The target was an FHA domain-containing protein from an unclassified Acidobacteriota bacterium, possibly just one domain of the full protein.

Target sequence: MTITITVTKGGPSSPLVYQLTQARTSIGRAGGGADIEIDDPQVSALHCAVGVTQDMVRLCDLDSANGTYLNGERVEAAELEHLTEFCLGSTWLVVTIVPKHFNVSENSI

The binder was a 121-residue nanobody.

Starting sequence: QVQLVESGGGSVQAGGSLRLSCAASGVTSSISAMGWFRQAPGKQREFVAAIVLSLDETYYADSVKGRFTITRDNAKNTMYLQMDSLKPEDTAVYYCNAEARLSGGGFADYWGQGTQVTVSS

Here is the predicted structure of the unmutated complex.
């Protein structure tokens, strides 16, 4: 699987894209030590983490002060699917999950 | 409302070990995470290690993985950083940090005064 996290703030005007290369990737406020850094003062230093196994991508909140939100609801943990959106503070994130060797653009669109 | 005091810094030869301590006082029940940062002369402060207290989960900068270990003593509200296999590039002022929840929502960061670690080649 090729897994990416796309980070946007208030919209997709200047997204930052991160390819996940390790079994566990932390997400948090810039300067706080997380693997993916969010420029948002409402995000905890170590806010949440994304775990990758052979066939599962799982989001876990790291006891964040303001919470991790999936579909508008606070979660402690959730399995992520392709194009799932989640929110930390005022920052929106989207996960993409693409099977290996399936990088062909959609030519029918 | 949280005070942090570091201790245990000093001078050591390369390959040696030191153990830093960070004692927390004040409204310590509000602390959700604690960690260590360091700053060498003329450099920006960098992350070293952290622990999320309720989850007992630890995080380390790549430059220190396998050499440094964060631990804690909940009875004393004290966090430790065991530093083994020290290198000259570990020379810095080490700061304890705590992220604590505020009663009105949100959070604040608290910092200790820093403790010097010097590693001679």
């Amino acid at each position: 699987m090729t897994i990416t996290i796309t980070v946007t703030k208030g919209g997709p005007s200047s997204p930052l894209v991160y390819q996940l290369t390790q079994a566990r990737t932390s997400i948090g406020r810039a300067g706080g030590g997380a693997d993916i850094e969010i420029d948002d003062p409402q995000v905890s230093a170590l806010h949440c983490a994304v775990g990758v196994t052979q066939d599962m991508v799982r989001l876990c909140d790291l006891d964040s002060a303001n919470g991790t939100y999936l579909n508008g609801e606070r979660v402690e943990a959730a399995e992520l699917e392709h194009l799932t959106e989640f929110c930390l503070g005022s920052t929106w994130l989207v996960v993409t999950i693409v099977p290996k060797h399936f990088n062909v653009s959609e030519n029918s669109i | 409302q949280v005070q942090l005091v570091e201790s245990g810094g000093g001078s050591v030869q390369a390959g040696g070990s030191l153990r830093l301590s960070c004692a927390a006082s004040g409204v310590t029940s509000s602390i959700s995470a604690m960690g260590w940062f360091r700053q060498a002369p003329g450099k920006q402060r960098e992350f070293v290690a952290a622990i999320v207290l309720s989850l007992d989960e630890t995080y380390y900068a790549d430059s220190v993985k396998g050499r440094f270990t964060i631990t804690r003593d909940n009875a004393k509200n004290t966090m430790y950083l065991q530093m083994d296999s020290l290198k000259p590039e570990d020379t810095a002022v080490y700061y304890c940090n705590a992220e604590a929840r505020l009663s009105g929502g949100g959070f604040a960061d608290y910092w200790g005064q820093g403790t010097q670690v010097t590693v001679s080649s």

The site consisted mostly of target loops, around Gly31 to Gly33, Pro41 to Leu46 and Leu62 to Asn66, with strands contributing Arg24, Ser26, Arg29 and Asp61. The nanobody met it mainly through CDR2 and CDR3. Numbering runs sequentially along each chain and follows no antibody scheme. All structures and outcomes here were computed predictions, plausible but untested by experiment.

## Step 1: p.Ser54Asn

Predicted affinity hardly moved with p.Ser54Asn in CDR2, so serine stayed. Both side chains hydrogen-bonded to target Asp63, and asparagine's extra packing against it brought no evident benefit.

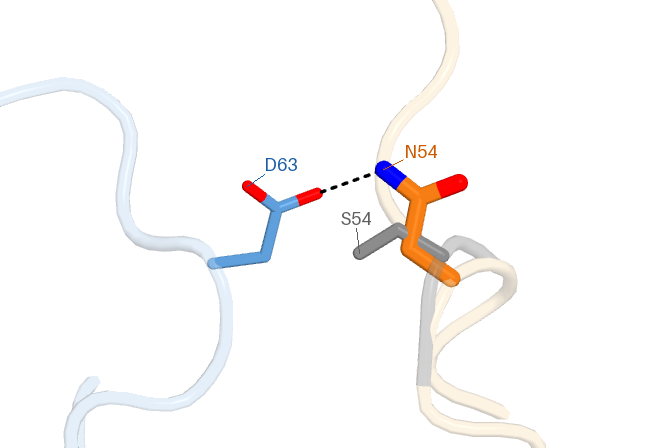
The p.Ser54Asn edit, with the old side chain in gray, the new one in orange and target Asp63 in blue. These views use one predicted model apiece and draw its polar contacts as dashes; some don't hold up in repeat predictions, and the text doesn't count them.

## Step 2: p.Leu55Phe

With p.Leu55Phe in CDR2, the nanobody was expected to be a much weaker binder, and the edit was dropped. Leucine had rested against target Leu62, whereas the variant could not be placed reliably. A rigid ring may have been too bulky for that hydrophobic contact.

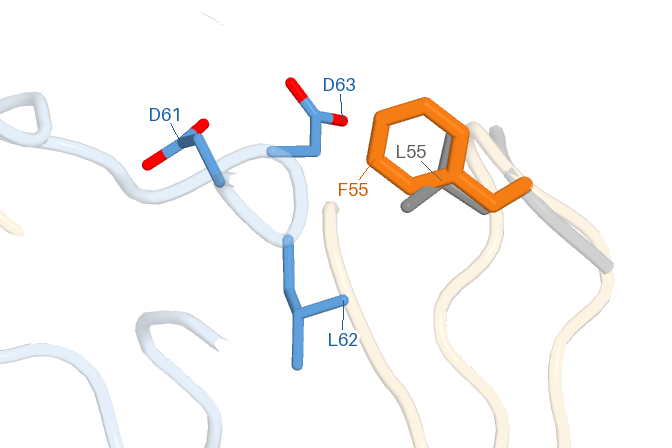
The p.Leu55Phe variant overlaid on the earlier pose, with target Asp61, Leu62 and Asp63.

## Step 3: p.Leu55Asp

The edit p.Leu55Asp sharply decreased predicted affinity and was discarded. No dependable binding mode emerged. Aspartate would be a poor partner for target Leu62, and its charge was probably unwelcome near target Asp61 and Asp63.

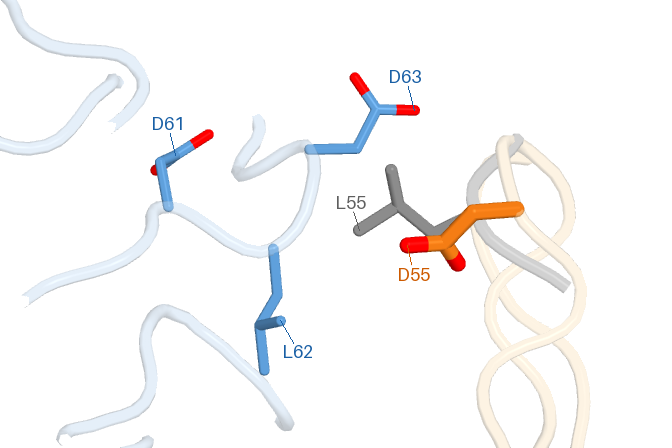
The p.Leu55Asp variant overlaid on the earlier pose, with target Asp61, Leu62 and Asp63.

## Step 4: p.Leu55Ile

Predicted affinity fell steeply with p.Leu55Ile, so leucine remained. The variant's placement was uncertain. Isoleucine matches leucine in size and hydrophobicity but branches nearer the backbone, which suggested that shape mattered, either for meeting target Leu62 or for the CDR2 conformation.

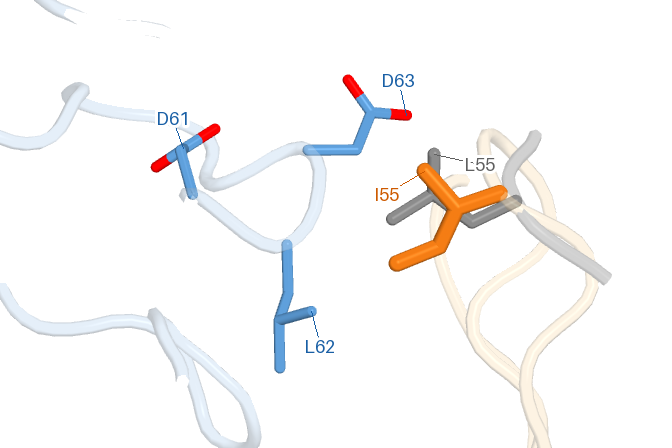
The p.Leu55Ile variant overlaid on the earlier pose, with target Asp61, Leu62 and Asp63.

## Step 5: p.Tyr59Val

A far weaker binder was expected from p.Tyr59Val in CDR2, and it was rejected. Tyrosine had lain across target Arg24, Ser26, Leu46 and Leu62 while hydrogen-bonding to Arg24. Valine was probably too short to span that patch, and no convincing complex was modelled.

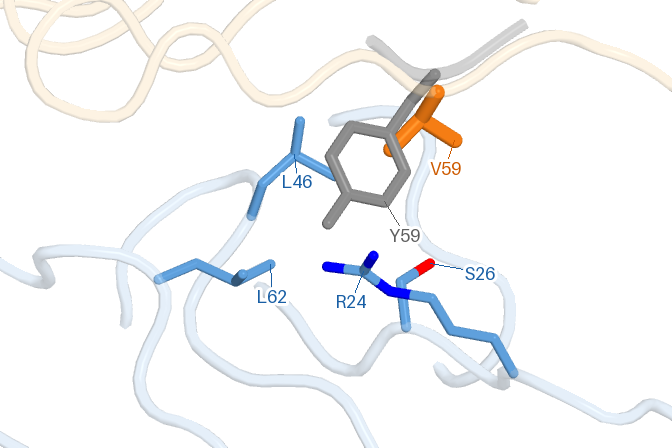
The p.Tyr59Val edit beside target Arg24, Ser26, Leu46 and Leu62.

## Step 6: p.Arg101Leu

In CDR3, p.Arg101Leu greatly decreased predicted affinity and was not kept. Arginine had formed a salt bridge with target Asp63, hydrogen-bonded to the backbone of Asp63 and Ser64, and touched Ala65. Leucine removed a positive charge near target Arg74, but losing those polar bonds likely cost more. The variant's position remained unresolved.

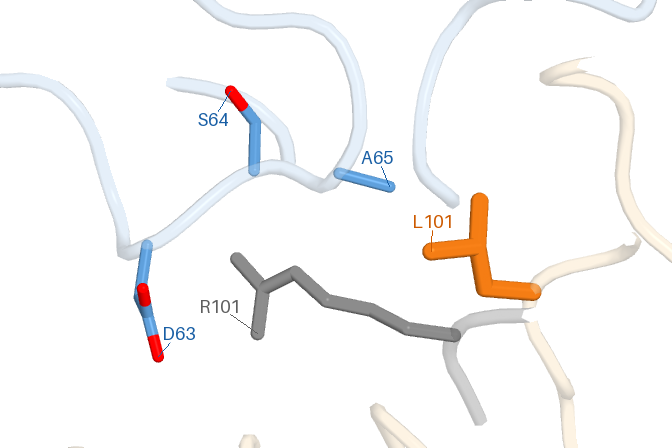
The p.Arg101Leu edit with target Asp63, Ser64 and Ala65.

## Step 7: p.Ser54Ala

The p.Ser54Ala variant was expected to be a much weaker binder and was set aside. Alanine lacks the hydroxyl that had bonded to target Asp63, and the modelled complex became unreliable. Since asparagine had kept that bond and been tolerated, hydrogen bonding seemed to be the requirement here.

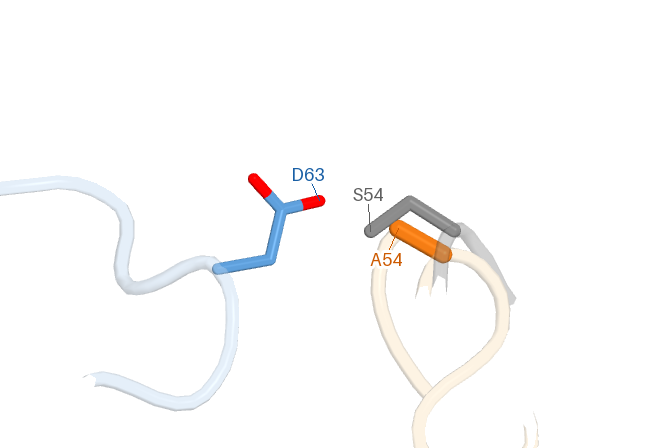
The p.Ser54Ala edit next to target Asp63.

## Step 8: p.Glu99His

A large decrease in predicted affinity ruled out p.Glu99His in CDR3. Glutamate had formed a salt bridge with target Arg29 and hydrogen bonds to Ser44 and the Ala45 backbone. A mostly neutral ring presumably could not replace that carboxylate, though there was no trustworthy arrangement to inspect.

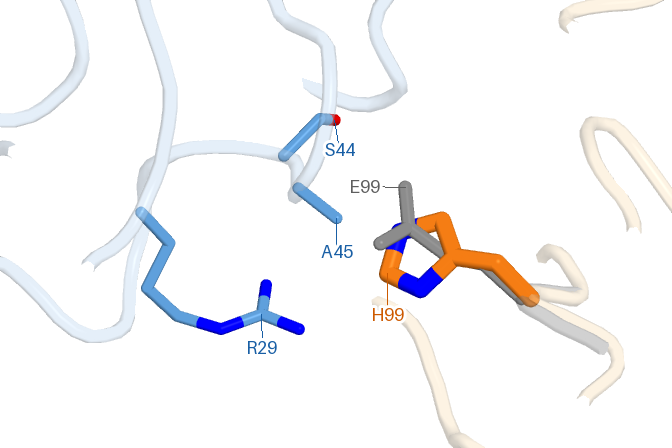
The p.Glu99His variant superimposed on the earlier pose, with target Arg29, Ser44 and Ala45.

## Step 9: p.Phe107Tyr

Adding a hydroxyl in CDR3 through p.Phe107Tyr lowered predicted affinity drastically, and the edit was dropped. Phenylalanine had nestled among target Arg29, Gln42, Val43, Ser44 and Ala65. The hydroxyl may have crowded that space or lacked a partner, but the variant's placement was too doubtful to tell.

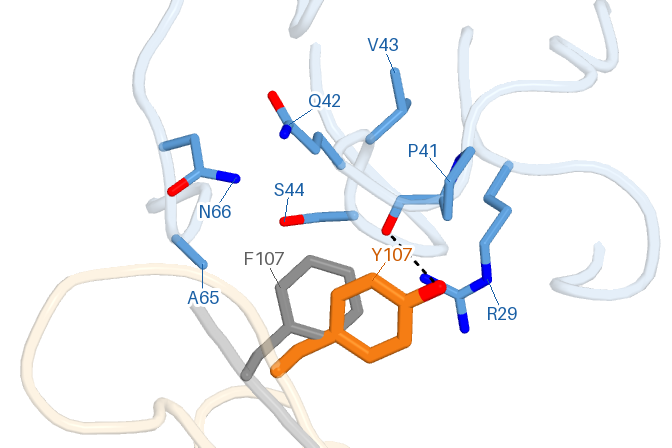
The p.Phe107Tyr edit among target Arg29, Pro41 to Ser44, Ala65 and Asn66.

## Step 10: p.Ser32Thr

The CDR1 edit p.Ser32Thr was expected to give a far weaker binder, so serine stayed. It had only grazed target Asp63, yet with threonine no credible binding geometry appeared. The contacts did not explain so large an effect.

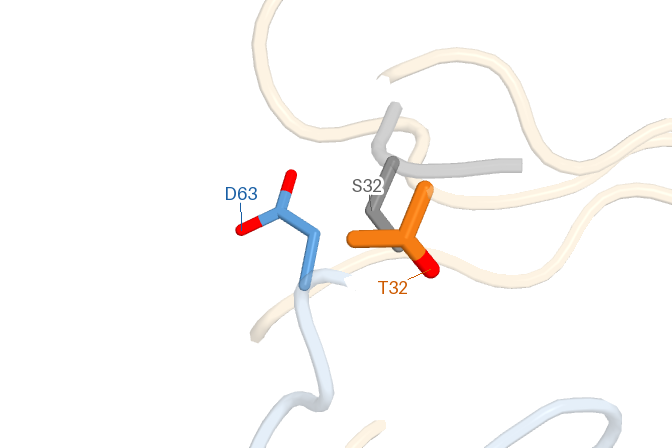
The p.Ser32Thr edit near target Asp63.

## Step 11: p.Leu55Ala

Predicted affinity decreased heavily with p.Leu55Ala, leaving the starting sequence as the working design. The variant had no well-defined placement, and alanine probably could not reach target Leu62. Larger, smaller, charged and differently branched replacements had now all fared badly, pointing to a specific fit for leucine.

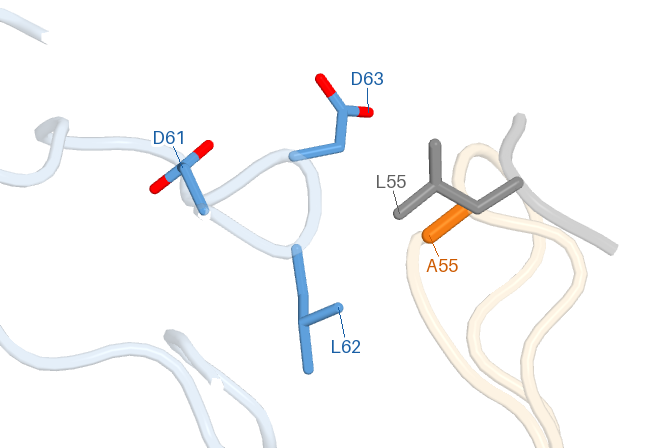
The p.Leu55Ala edit with target Asp61, Leu62 and Asp63.

## Step 12: p.Phe107Pro

With p.Phe107Pro, the nanobody was expected to be a stronger binder, and it became the working design. Proline kept the packing against target Gln42, Ser44 and Ala65 but gave up Arg29 and Val43. Its compact ring may have steadied CDR3 or eased a tight fit, and the latter would also account for tyrosine's poor showing.

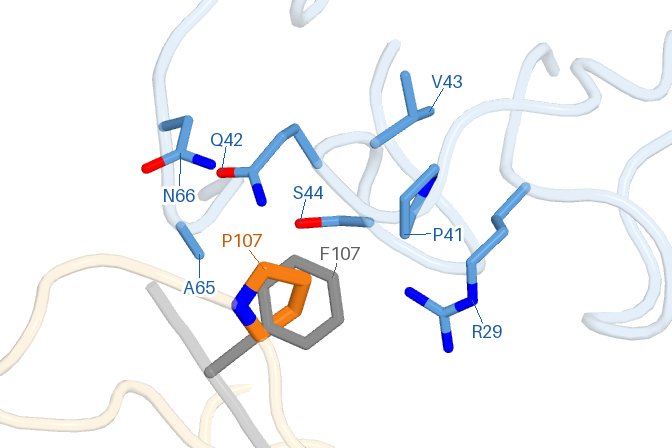
The p.Phe107Pro edit among target Arg29, Pro41 to Ser44, Ala65 and Asn66.

## Step 13: p.Arg101Lys

The edit p.Arg101Lys increased predicted affinity and was carried forward alongside binder Pro107. Lysine preserved the salt bridge to target Asp63 and the contact with Ala65, exchanging a hydrogen bond to the Asp63 backbone for packing against that residue. Taken with the leucine result, this suggested that positive charge mattered and that the slimmer lysine fitted better.

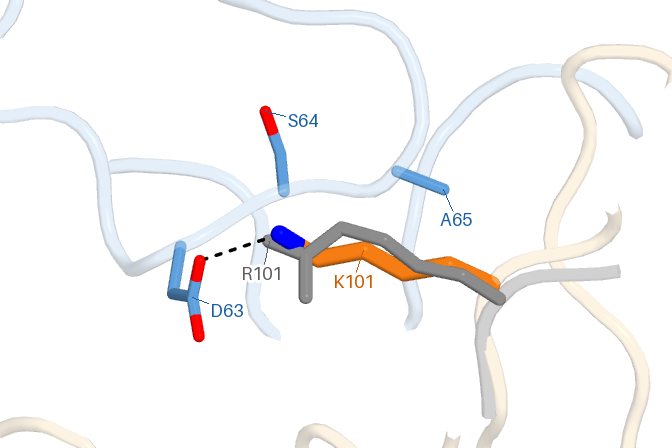
The p.Arg101Lys edit with target Asp63, Ser64 and Ala65.

## Step 14: p.Pro107Arg

After p.Pro107Arg, predicted affinity was essentially unchanged, and the working design kept proline. Arginine lost the packing against target Ser44 and Ala65, retained Gln42, reached Arg29 and hydrogen-bonded to the Pro41 backbone. Binder Glu99 also gained a hydrogen bond to target Ser44. The lost packing and repulsion from target Arg29 may have cancelled these gains.

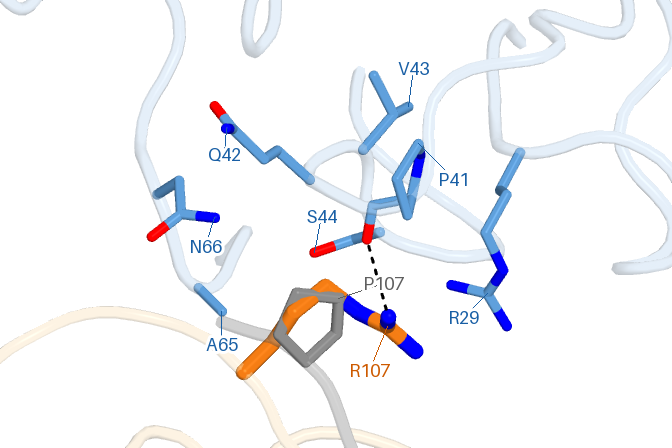
The p.Pro107Arg edit among target Arg29, Pro41 to Ser44, Ala65 and Asn66.

## Step 15: p.Tyr59Phe

A stronger binder was expected from p.Tyr59Phe, which joined the working design. By this stage tyrosine no longer hydrogen-bonded to target Arg24, so its hydroxyl was probably dispensable. Phenylalanine still covered target Ser26, Leu46 and Leu62 and added packing against Arg24. Nearby, binder Thr58 gained a backbone hydrogen bond to target Arg24, while binder Val52 lost touch with target Leu46. Given the valine result, the ring appeared to be what counted.

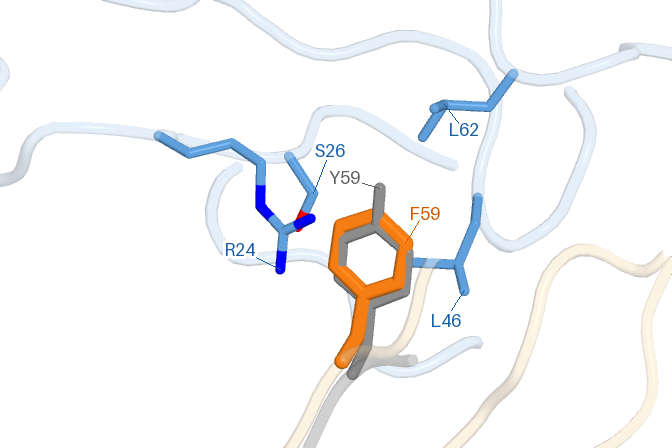
The p.Tyr59Phe edit beside target Arg24, Ser26, Leu46 and Leu62.

## Step 16: p.Glu99Asn

Predicted affinity dropped sharply with p.Glu99Asn, so glutamate was retained. It had been pairing with target Arg29, packing against Ser44 and Ala45, and bonding to the Ala45 backbone. The variant could not be positioned with any certainty. As with histidine, the missing negative charge was a plausible cause, here compounded by a shorter reach.

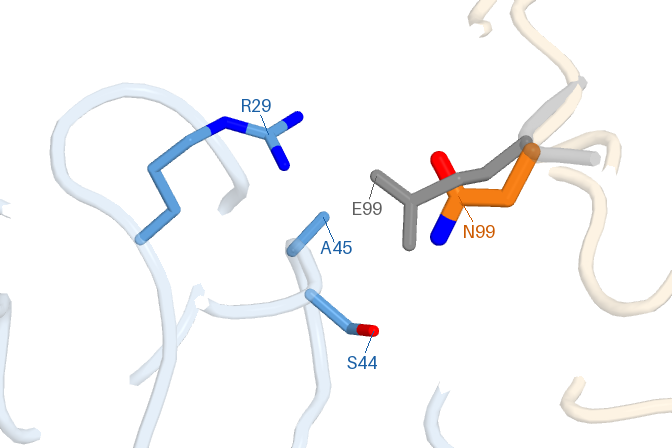
The p.Glu99Asn variant superimposed on the earlier pose, with target Arg29, Ser44 and Ala45.

## Step 17: p.Ser32Trp

The p.Ser32Trp variant was expected to be a much weaker binder and was not adopted. Where serine had brushed target Asp63, tryptophan lay against target Ser44 and Leu46, and binder Glu99 and Pro107 both lost their packing with that Ser44. The large ring seemingly displaced useful CDR3 contacts. Together with threonine's result, this hinted at little room for added bulk.

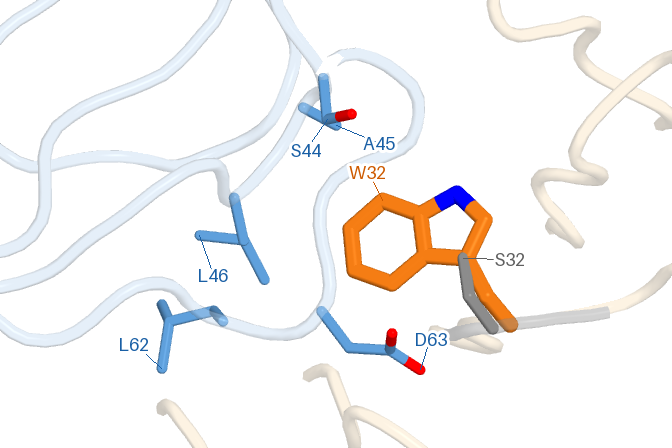
The p.Ser32Trp edit with target Ser44, Ala45, Leu46, Leu62 and Asp63.

## The resulting design and what the target favored

The best design overall combined p.Tyr59Phe, p.Arg101Lys and p.Phe107Pro. It was expected to be a far stronger binder than the starting nanobody, and its interface was modelled with confidence.

Final sequence: QVQLVESGGGSVQAGGSLRLSCAASGVTSSISAMGWFRQAPGKQREFVAAIVLSLDETFYADSVKGRFTITRDNAKNTMYLQMDSLKPEDTAVYYCNAEAKLSGGGPADYWGQGTQVTVSS

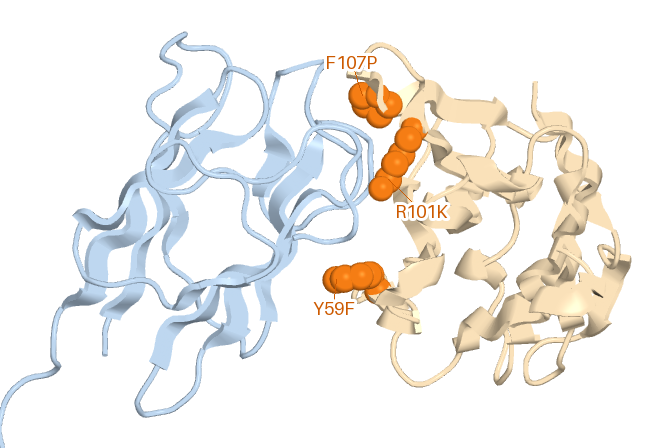
The final complex, with the target in pale blue, the binder in pale orange and the side chains that differ from the start as orange spheres.

In CDR2, the predictions favored a closely fitted hydrophobic surface, with Leu55 against target Leu62 and an aromatic ring at position 59, preferably phenylalanine, across target Arg24, Ser26, Leu46 and Leu62. Target Asp63 was best served by a hydrogen-bonding serine or asparagine at binder position 54 and a positive charge at 101, preferably lysine. Glutamate was favored at binder position 99, facing target Arg29, and proline at 107, where arginine did about as well.

Binder Glu57 and Asp109 added salt bridges to target Arg24 and Arg29, respectively, and framework Phe37 and Phe47 covered target Gly32 and Gly33. None of these was edited, so their importance remained untested.

The predictions argued against replacing binder Leu55, even with isoleucine, and against removing the ring at 59, the hydrogen bond at 54 or the charges at 99 and 101. They also disfavored tyrosine at 107 and enlarging Ser32, however slight that serine's contact looked.